# Designing a minibinder against a Chloroflexota AAA+ ATPase domain-containing protein

The target is an AAA+ ATPase domain-containing protein from Chloroflexota.

Target sequence: MSLYVTWINLIKERADENWLTDSQREVYERILSSWKSHSFINLYGPSGSGKTFIARLLAKKHGYSYTHDLEQSPQGAKHVILDDAQYTRMLRPIARRLSLGRVLLITHSAVSEAMPKVALELNDKDVRQFLATLSNHCDIVFTQTIPEGKDLAEIIRKEVIMQGESHVHQ

Starting minibinder: MDKEIEETRDFLEELLEELLEKVEKGLSLKDFKMQAKQFGDVLLLDFIETQKEKGIDDEERVEEAKKMIEKMISEFVKLAEKIIKR

All structures and binding changes here come from a computer model's assessment of each variant's interface, not from measurement.

## p.Leu43Tyr

The binder's Leu43, in its second helix, rests against the target's Ala95. What happens when tyrosine takes its place?

Prediction: The variant is predicted to bind far worse, and the starting design remains the template. No reliable binding arrangement emerges. A plausible reason is that the helices sit too close here to admit a rigid ring.

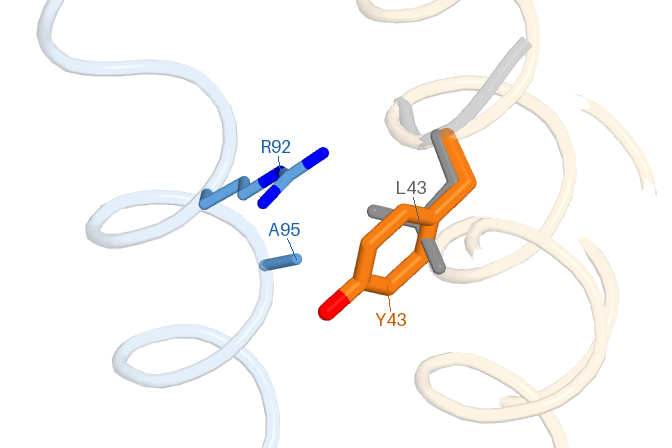
The p.Leu43Tyr swap near target Arg92 and Ala95, with the old side chain gray, the new one orange and target residues blue. These views use one predicted model apiece and draw its polar contacts as dashes; the description keeps to bonds found in a majority of the models.

## p.Phe39Gln

On the same helix, Phe39 lies against the target's Leu98 and Ser99. How does a polar glutamine compare?

Prediction: Glutamine is favored by the calculation, and this variant becomes the template. Gln39 still touches target Leu98 and adds hydrogen bonds to Ser99 and the backbone of Ala95. Elsewhere, binder Phe11 reaches target Arg96, and binder Gln38 bonds to target Ser39. The amide probably satisfies polar groups that the ring could only cover.

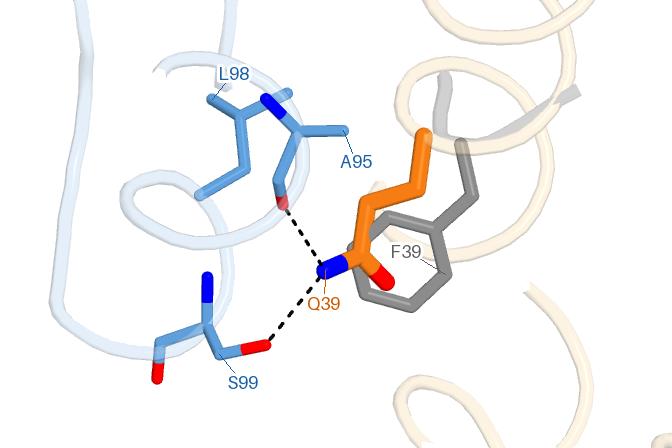
The p.Phe39Gln swap with target Ala95, Leu98 and Ser99.

## p.Glu14Asp

Glu14, in the binder's first helix, forms a salt bridge with target Arg96. What follows from keeping the charge but shortening the side chain?

Prediction: This swap is expected to reduce affinity and is dropped. Asp14 has no consistent partner, and the bond from binder Gln38 to target Ser39 also disappears. With one methylene fewer, the carboxylate apparently falls short of the arginine.

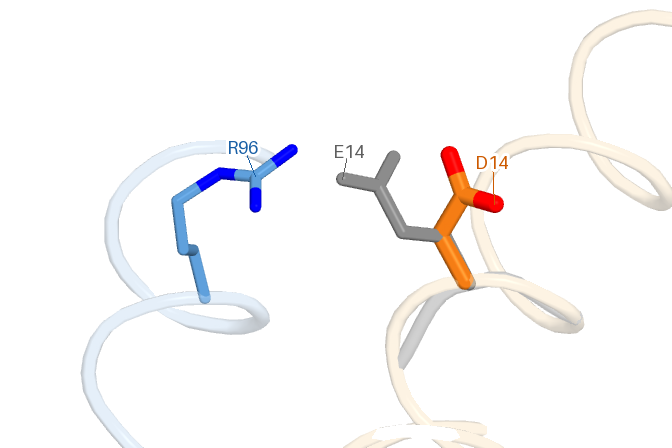
The p.Glu14Asp swap beside target Arg96.

## p.Leu15Phe

The binder's neighboring Leu15 nestles against target Ala95 and Arg96. What does a larger hydrophobic residue do here?

Prediction: The variant badly underperforms in silico, so Leu15 stays. The model cannot place the binder with confidence, perhaps because a flat ring crowds a space that branched leucine fits.

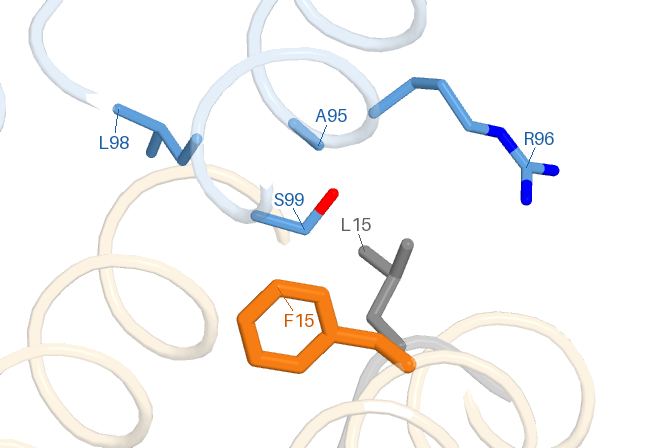
The p.Leu15Phe swap with target Ala95, Arg96, Leu98 and Ser99.

## p.Val42Tyr

Val42, on the binder's second helix, meets a nonpolar patch formed by target Leu91, Ile94 and Ala95. How does tyrosine fare there?

Prediction: The swap is predicted to be strongly deleterious and is discarded. No dependable complex is found. Tyrosine is much bigger than valine and may hold the two surfaces apart.

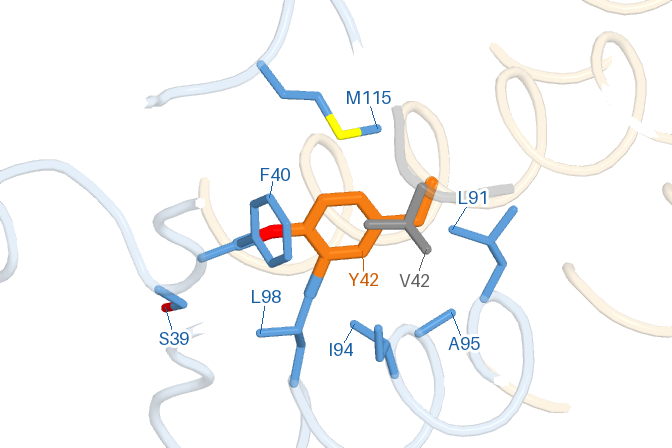
The p.Val42Tyr swap among target Ser39, Phe40, Leu91, Ile94, Ala95, Leu98 and Met115.

## p.Met34Tyr

Earlier in that helix, Met34 leans on the target's loop residues Ser37 and His38. What is the effect of an aromatic replacement?

Prediction: Much weaker binding is expected, and the template is unchanged. Tyr34 makes no lasting contact. Although binder Gln35 gains contact with target Leu98, binder Gln38 loses hydrogen bonds to target His38 and Ser39, and binder Asp46 stops packing against target Arg92. Flexible methionine may follow the loop's contour in a way a ring cannot.

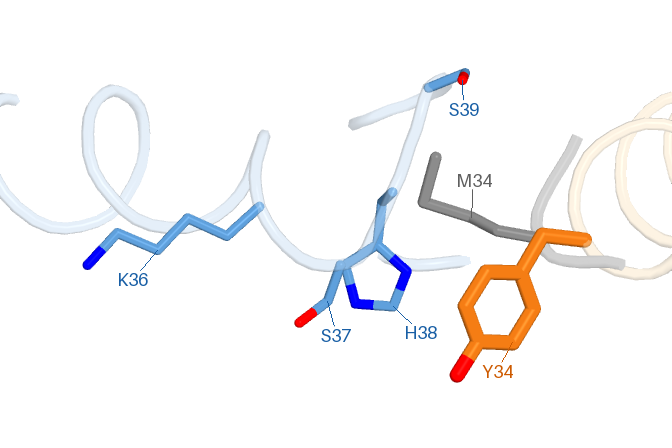
The p.Met34Tyr swap beside target Lys36, Ser37, His38 and Ser39.

## p.Leu15Trp

Leu15 of the binder sits against target Ala95 and Arg96. What does tryptophan make of this site?

Prediction: It is heavily disfavored by the calculation, and leucine is retained. As with phenylalanine, the binder's position becomes uncertain. Together, the two results suggest too little room for an aromatic side chain.

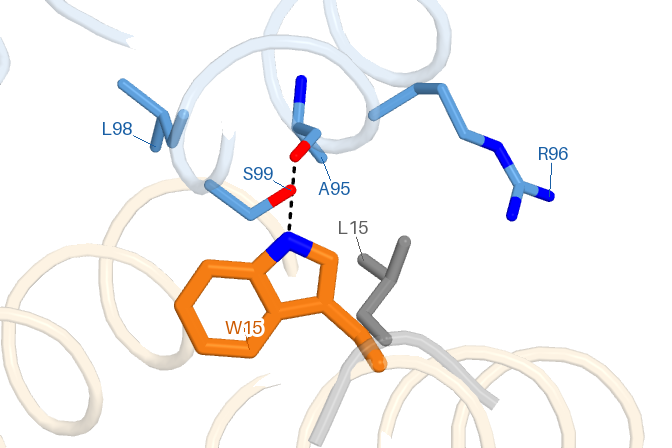
The p.Leu15Trp swap with target Ala95, Arg96, Leu98 and Ser99.

## p.Gln38Glu

The binder's Gln38, in the second helix, touches target His38 and hydrogen-bonds to His38, Ser39 and the backbone of Ser39 and Phe40. What changes when its amide becomes a carboxylate?

Prediction: The variant is predicted to bind better and becomes the template. Glu38 keeps the bonds to target His38 and the backbone, while packing against Ser39 replaces the bond to that side chain. Binder Gln35 loses its bond to the backbone of target Leu98. The gain may come from stronger hydrogen bonds, since a charged acceptor suits backbone NH groups and a histidine.

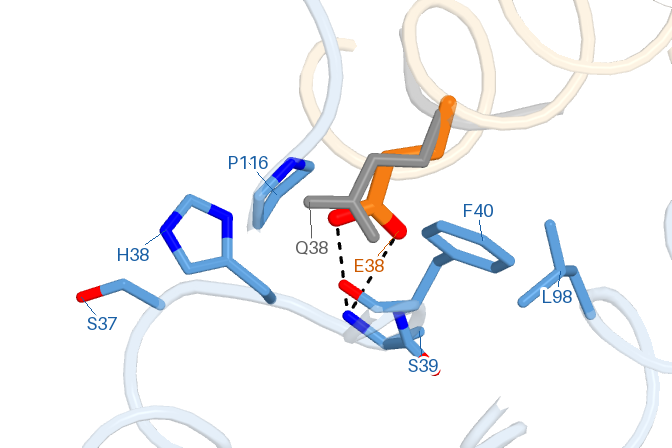
The p.Gln38Glu swap with target Ser37, His38, Ser39, Phe40, Leu98 and Pro116.

## p.Glu14Asp with Glu38 in place

In the updated template, binder Glu14 still pairs with target Arg96. How does aspartate behave in this background?

Prediction: Here the swap is expected to reduce affinity sharply, so Glu14 stays. Asp14 again finds no steady partner, supporting the idea that this salt bridge needs glutamate's length. The contacts do not explain why the penalty is larger.

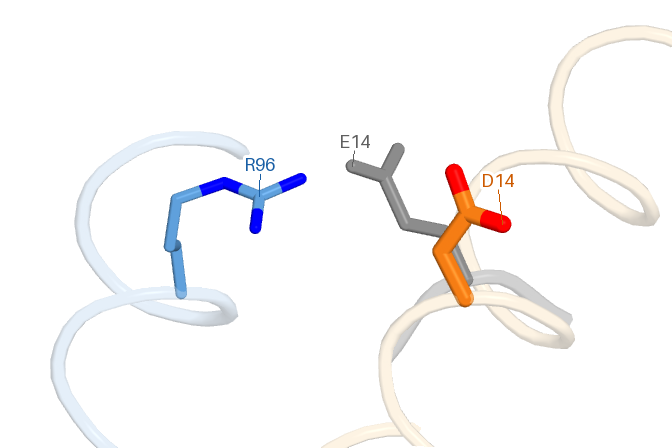
The p.Glu14Asp swap next to target Arg96.

## p.Val42Phe

Binder Val42 contacts target Leu91, Ile94 and Ala95. What happens with phenylalanine, which lacks tyrosine's hydroxyl?

Prediction: This variant underperforms in silico by a wide margin and is set aside. Phe42 touches target Phe40, Leu91, Ile94, Leu98 and Met115. However, binder Glu38 loses its bonds to target His38 and the Phe40 backbone, and binder Asp41 leaves target Met115. Bulk, shared by both aromatics, is the likely problem: the ring seems to gain contacts at its neighbors' expense.

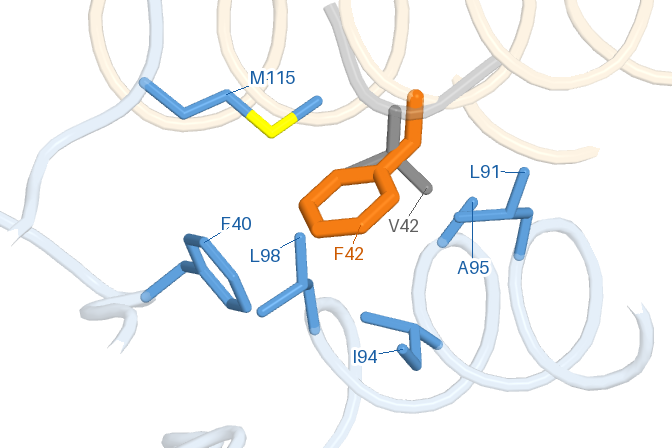
The p.Val42Phe swap among target Phe40, Leu91, Ile94, Ala95, Leu98 and Met115.

## p.Glu49Asp

Farther along the binder's second helix, Glu49 brushes against target Thr88. How does the shorter acid compare?

Prediction: Aspartate is predicted to be strongly deleterious and is not kept. Asp49 still touches Thr88, so the contacts offer no explanation. Aspartate's lower preference for helices is one possibility.

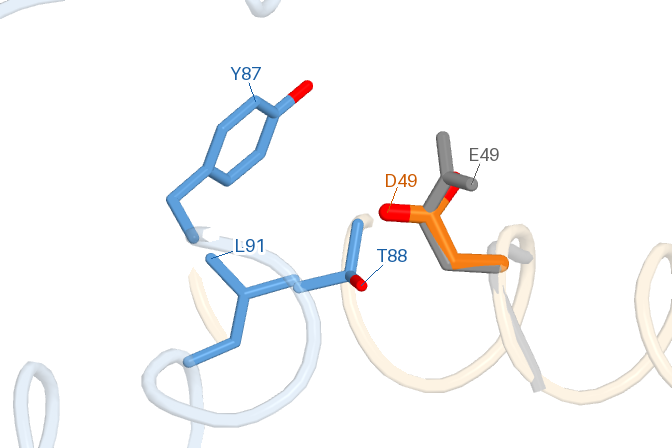
The p.Glu49Asp swap with target Tyr87, Thr88 and Leu91.

## p.Gln35Ile

Gln35, also in the binder's second helix, now only grazes target Ser39 and Leu98. What does a branched, nonpolar residue bring?

Prediction: The variant outperforms the template in silico and replaces it. Ile35 packs against target Leu98, while binder Lys22 trades its hydrogen bond to the target's Ser99 backbone for simple contact with that residue. Isoleucine probably covers the leucine better than an underused amide does.

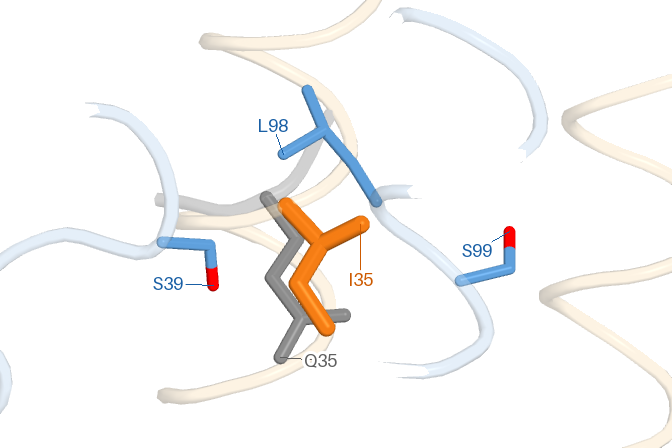
The p.Gln35Ile swap with target Ser39, Leu98 and Ser99.

## p.Glu38Tyr

Binder Glu38 lies along target His38, Ser39 and Phe40, bonding to the histidine and to the backbone of the other two. How does tyrosine serve in this role?

Prediction: The variant is predicted to bind far worse, and Glu38 remains. The binder shifts position, leaving Tyr38 only faintly touching target Tyr4. A single hydroxyl on a bulky ring probably cannot reproduce the carboxylate's hydrogen bonds.

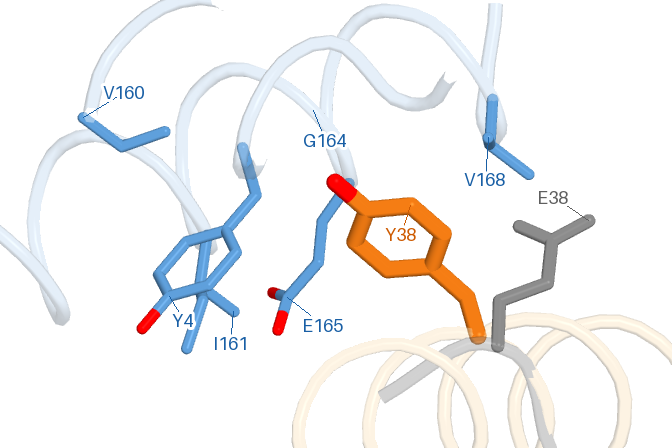
The p.Glu38Tyr swap, with the template binder laid onto the variant's pose, showing target Tyr4, Val160, Ile161, Gly164, Glu165 and Val168.

## p.Glu53Gln

Glu53, on the binder's second helix, makes only marginal contact with target Thr88. What does removing its charge do?

Prediction: The swap is predicted to be neutral, and the template keeps Glu53. Gln53 is just as loosely associated with Thr88, suggesting that charge matters little at this fringe of the interface.

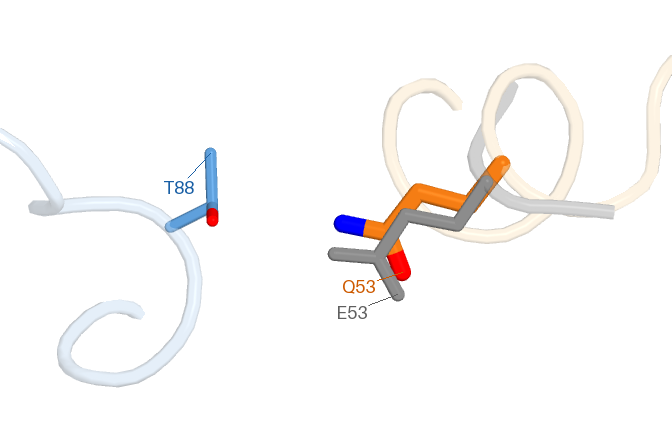
The p.Glu53Gln swap beside target Thr88.

## p.Phe11Lys

In the binder's first helix, Phe11 lies against target Arg92. What results from putting lysine there?

Prediction: Affinity is expected to fall steeply, so Phe11 is retained. The model settles on no trustworthy arrangement. The swap likely removes a useful surface for the arginine to lie on while placing a positive charge near both Arg92 and Arg96 of the target.

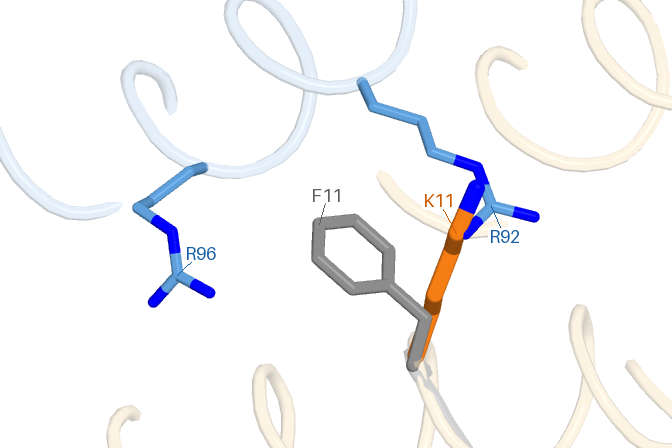
The p.Phe11Lys variant laid onto the template's pose, with target Arg92 and Arg96.

## p.Glu38Trp

Binder Glu38 hydrogen-bonds to target His38 and the backbone of Ser39 and Phe40. How does tryptophan's broad surface compare?

Prediction: The calculation strongly disfavors it, leaving the template unchanged. Trp38 turns to target Ala114, Met115 and Pro116 instead. Binder Lys22 and Met34 lose contact with target Ser99 and Ser37, respectively, and binder Gln39 loses its bond to the target's Ala95 backbone. As with tyrosine, a ring appears unable to replace the polar network.

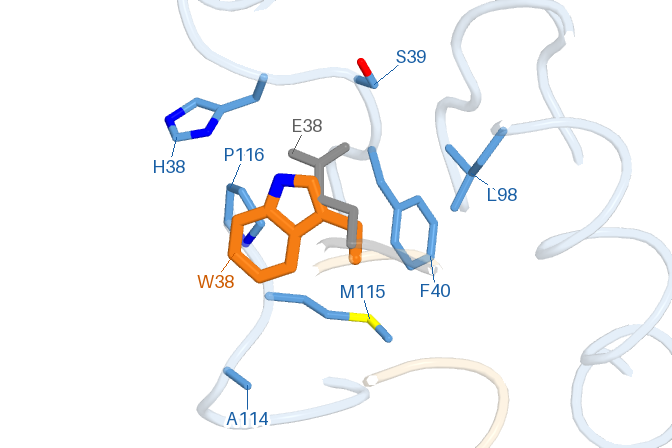
The p.Glu38Trp swap with target His38, Ser39, Phe40, Leu98, Ala114, Met115 and Pro116.

## The resulting design

The best design carries p.Gln35Ile/p.Gln38Glu/p.Phe39Gln. It is predicted to bind far better than the starting minibinder, with a confidently modelled interface.

Final sequence: MDKEIEETRDFLEELLEELLEKVEKGLSLKDFKMIAKEQGDVLLLDFIETQKEKGIDDEERVEEAKKMIEKMISEFVKLAEKIIKR

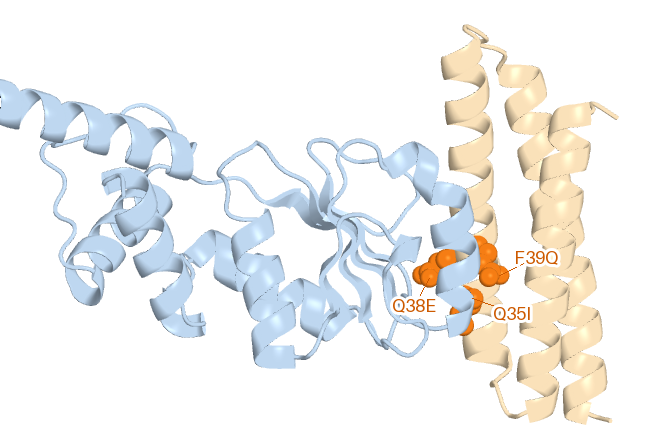
The whole final complex, with the target pale blue, the binder pale orange and the side chains that differ from the start as orange spheres.

## What this target wants from a binder

Against the target's Leu91, Ile94, Ala95 and Leu98, the predictions favor aliphatic side chains: the binder's Leu15, Ile35, Val42 and Leu43. Aromatic replacements at 15, 42 and 43 are all strongly disfavored, even when a ring adds contacts.

Beside that patch, they favor well-matched polar groups. Glutamate at binder position 38 engages target His38 and the backbone of Ser39 and Phe40, while glutamine at binder position 39 bonds to target Ser99 and the Ala95 backbone. Rings are disfavored at both positions, and tyrosine is disfavored in place of binder Met34.

Around the target's arginines, the calculations favor glutamate over aspartate at binder position 14, which reaches Arg96, and phenylalanine over lysine at position 11, which faces Arg92. The binder's Glu18 and Asp46 also form modelled salt bridges with Arg96 and Arg92, respectively, though neither is varied here.

Near target Thr88, binder position 49 is predicted to prefer glutamate to aspartate, while position 53 accepts glutamate or glutamine. Overall, the predictions argue against added aromatic bulk, shortened acids and positive charge facing the arginines.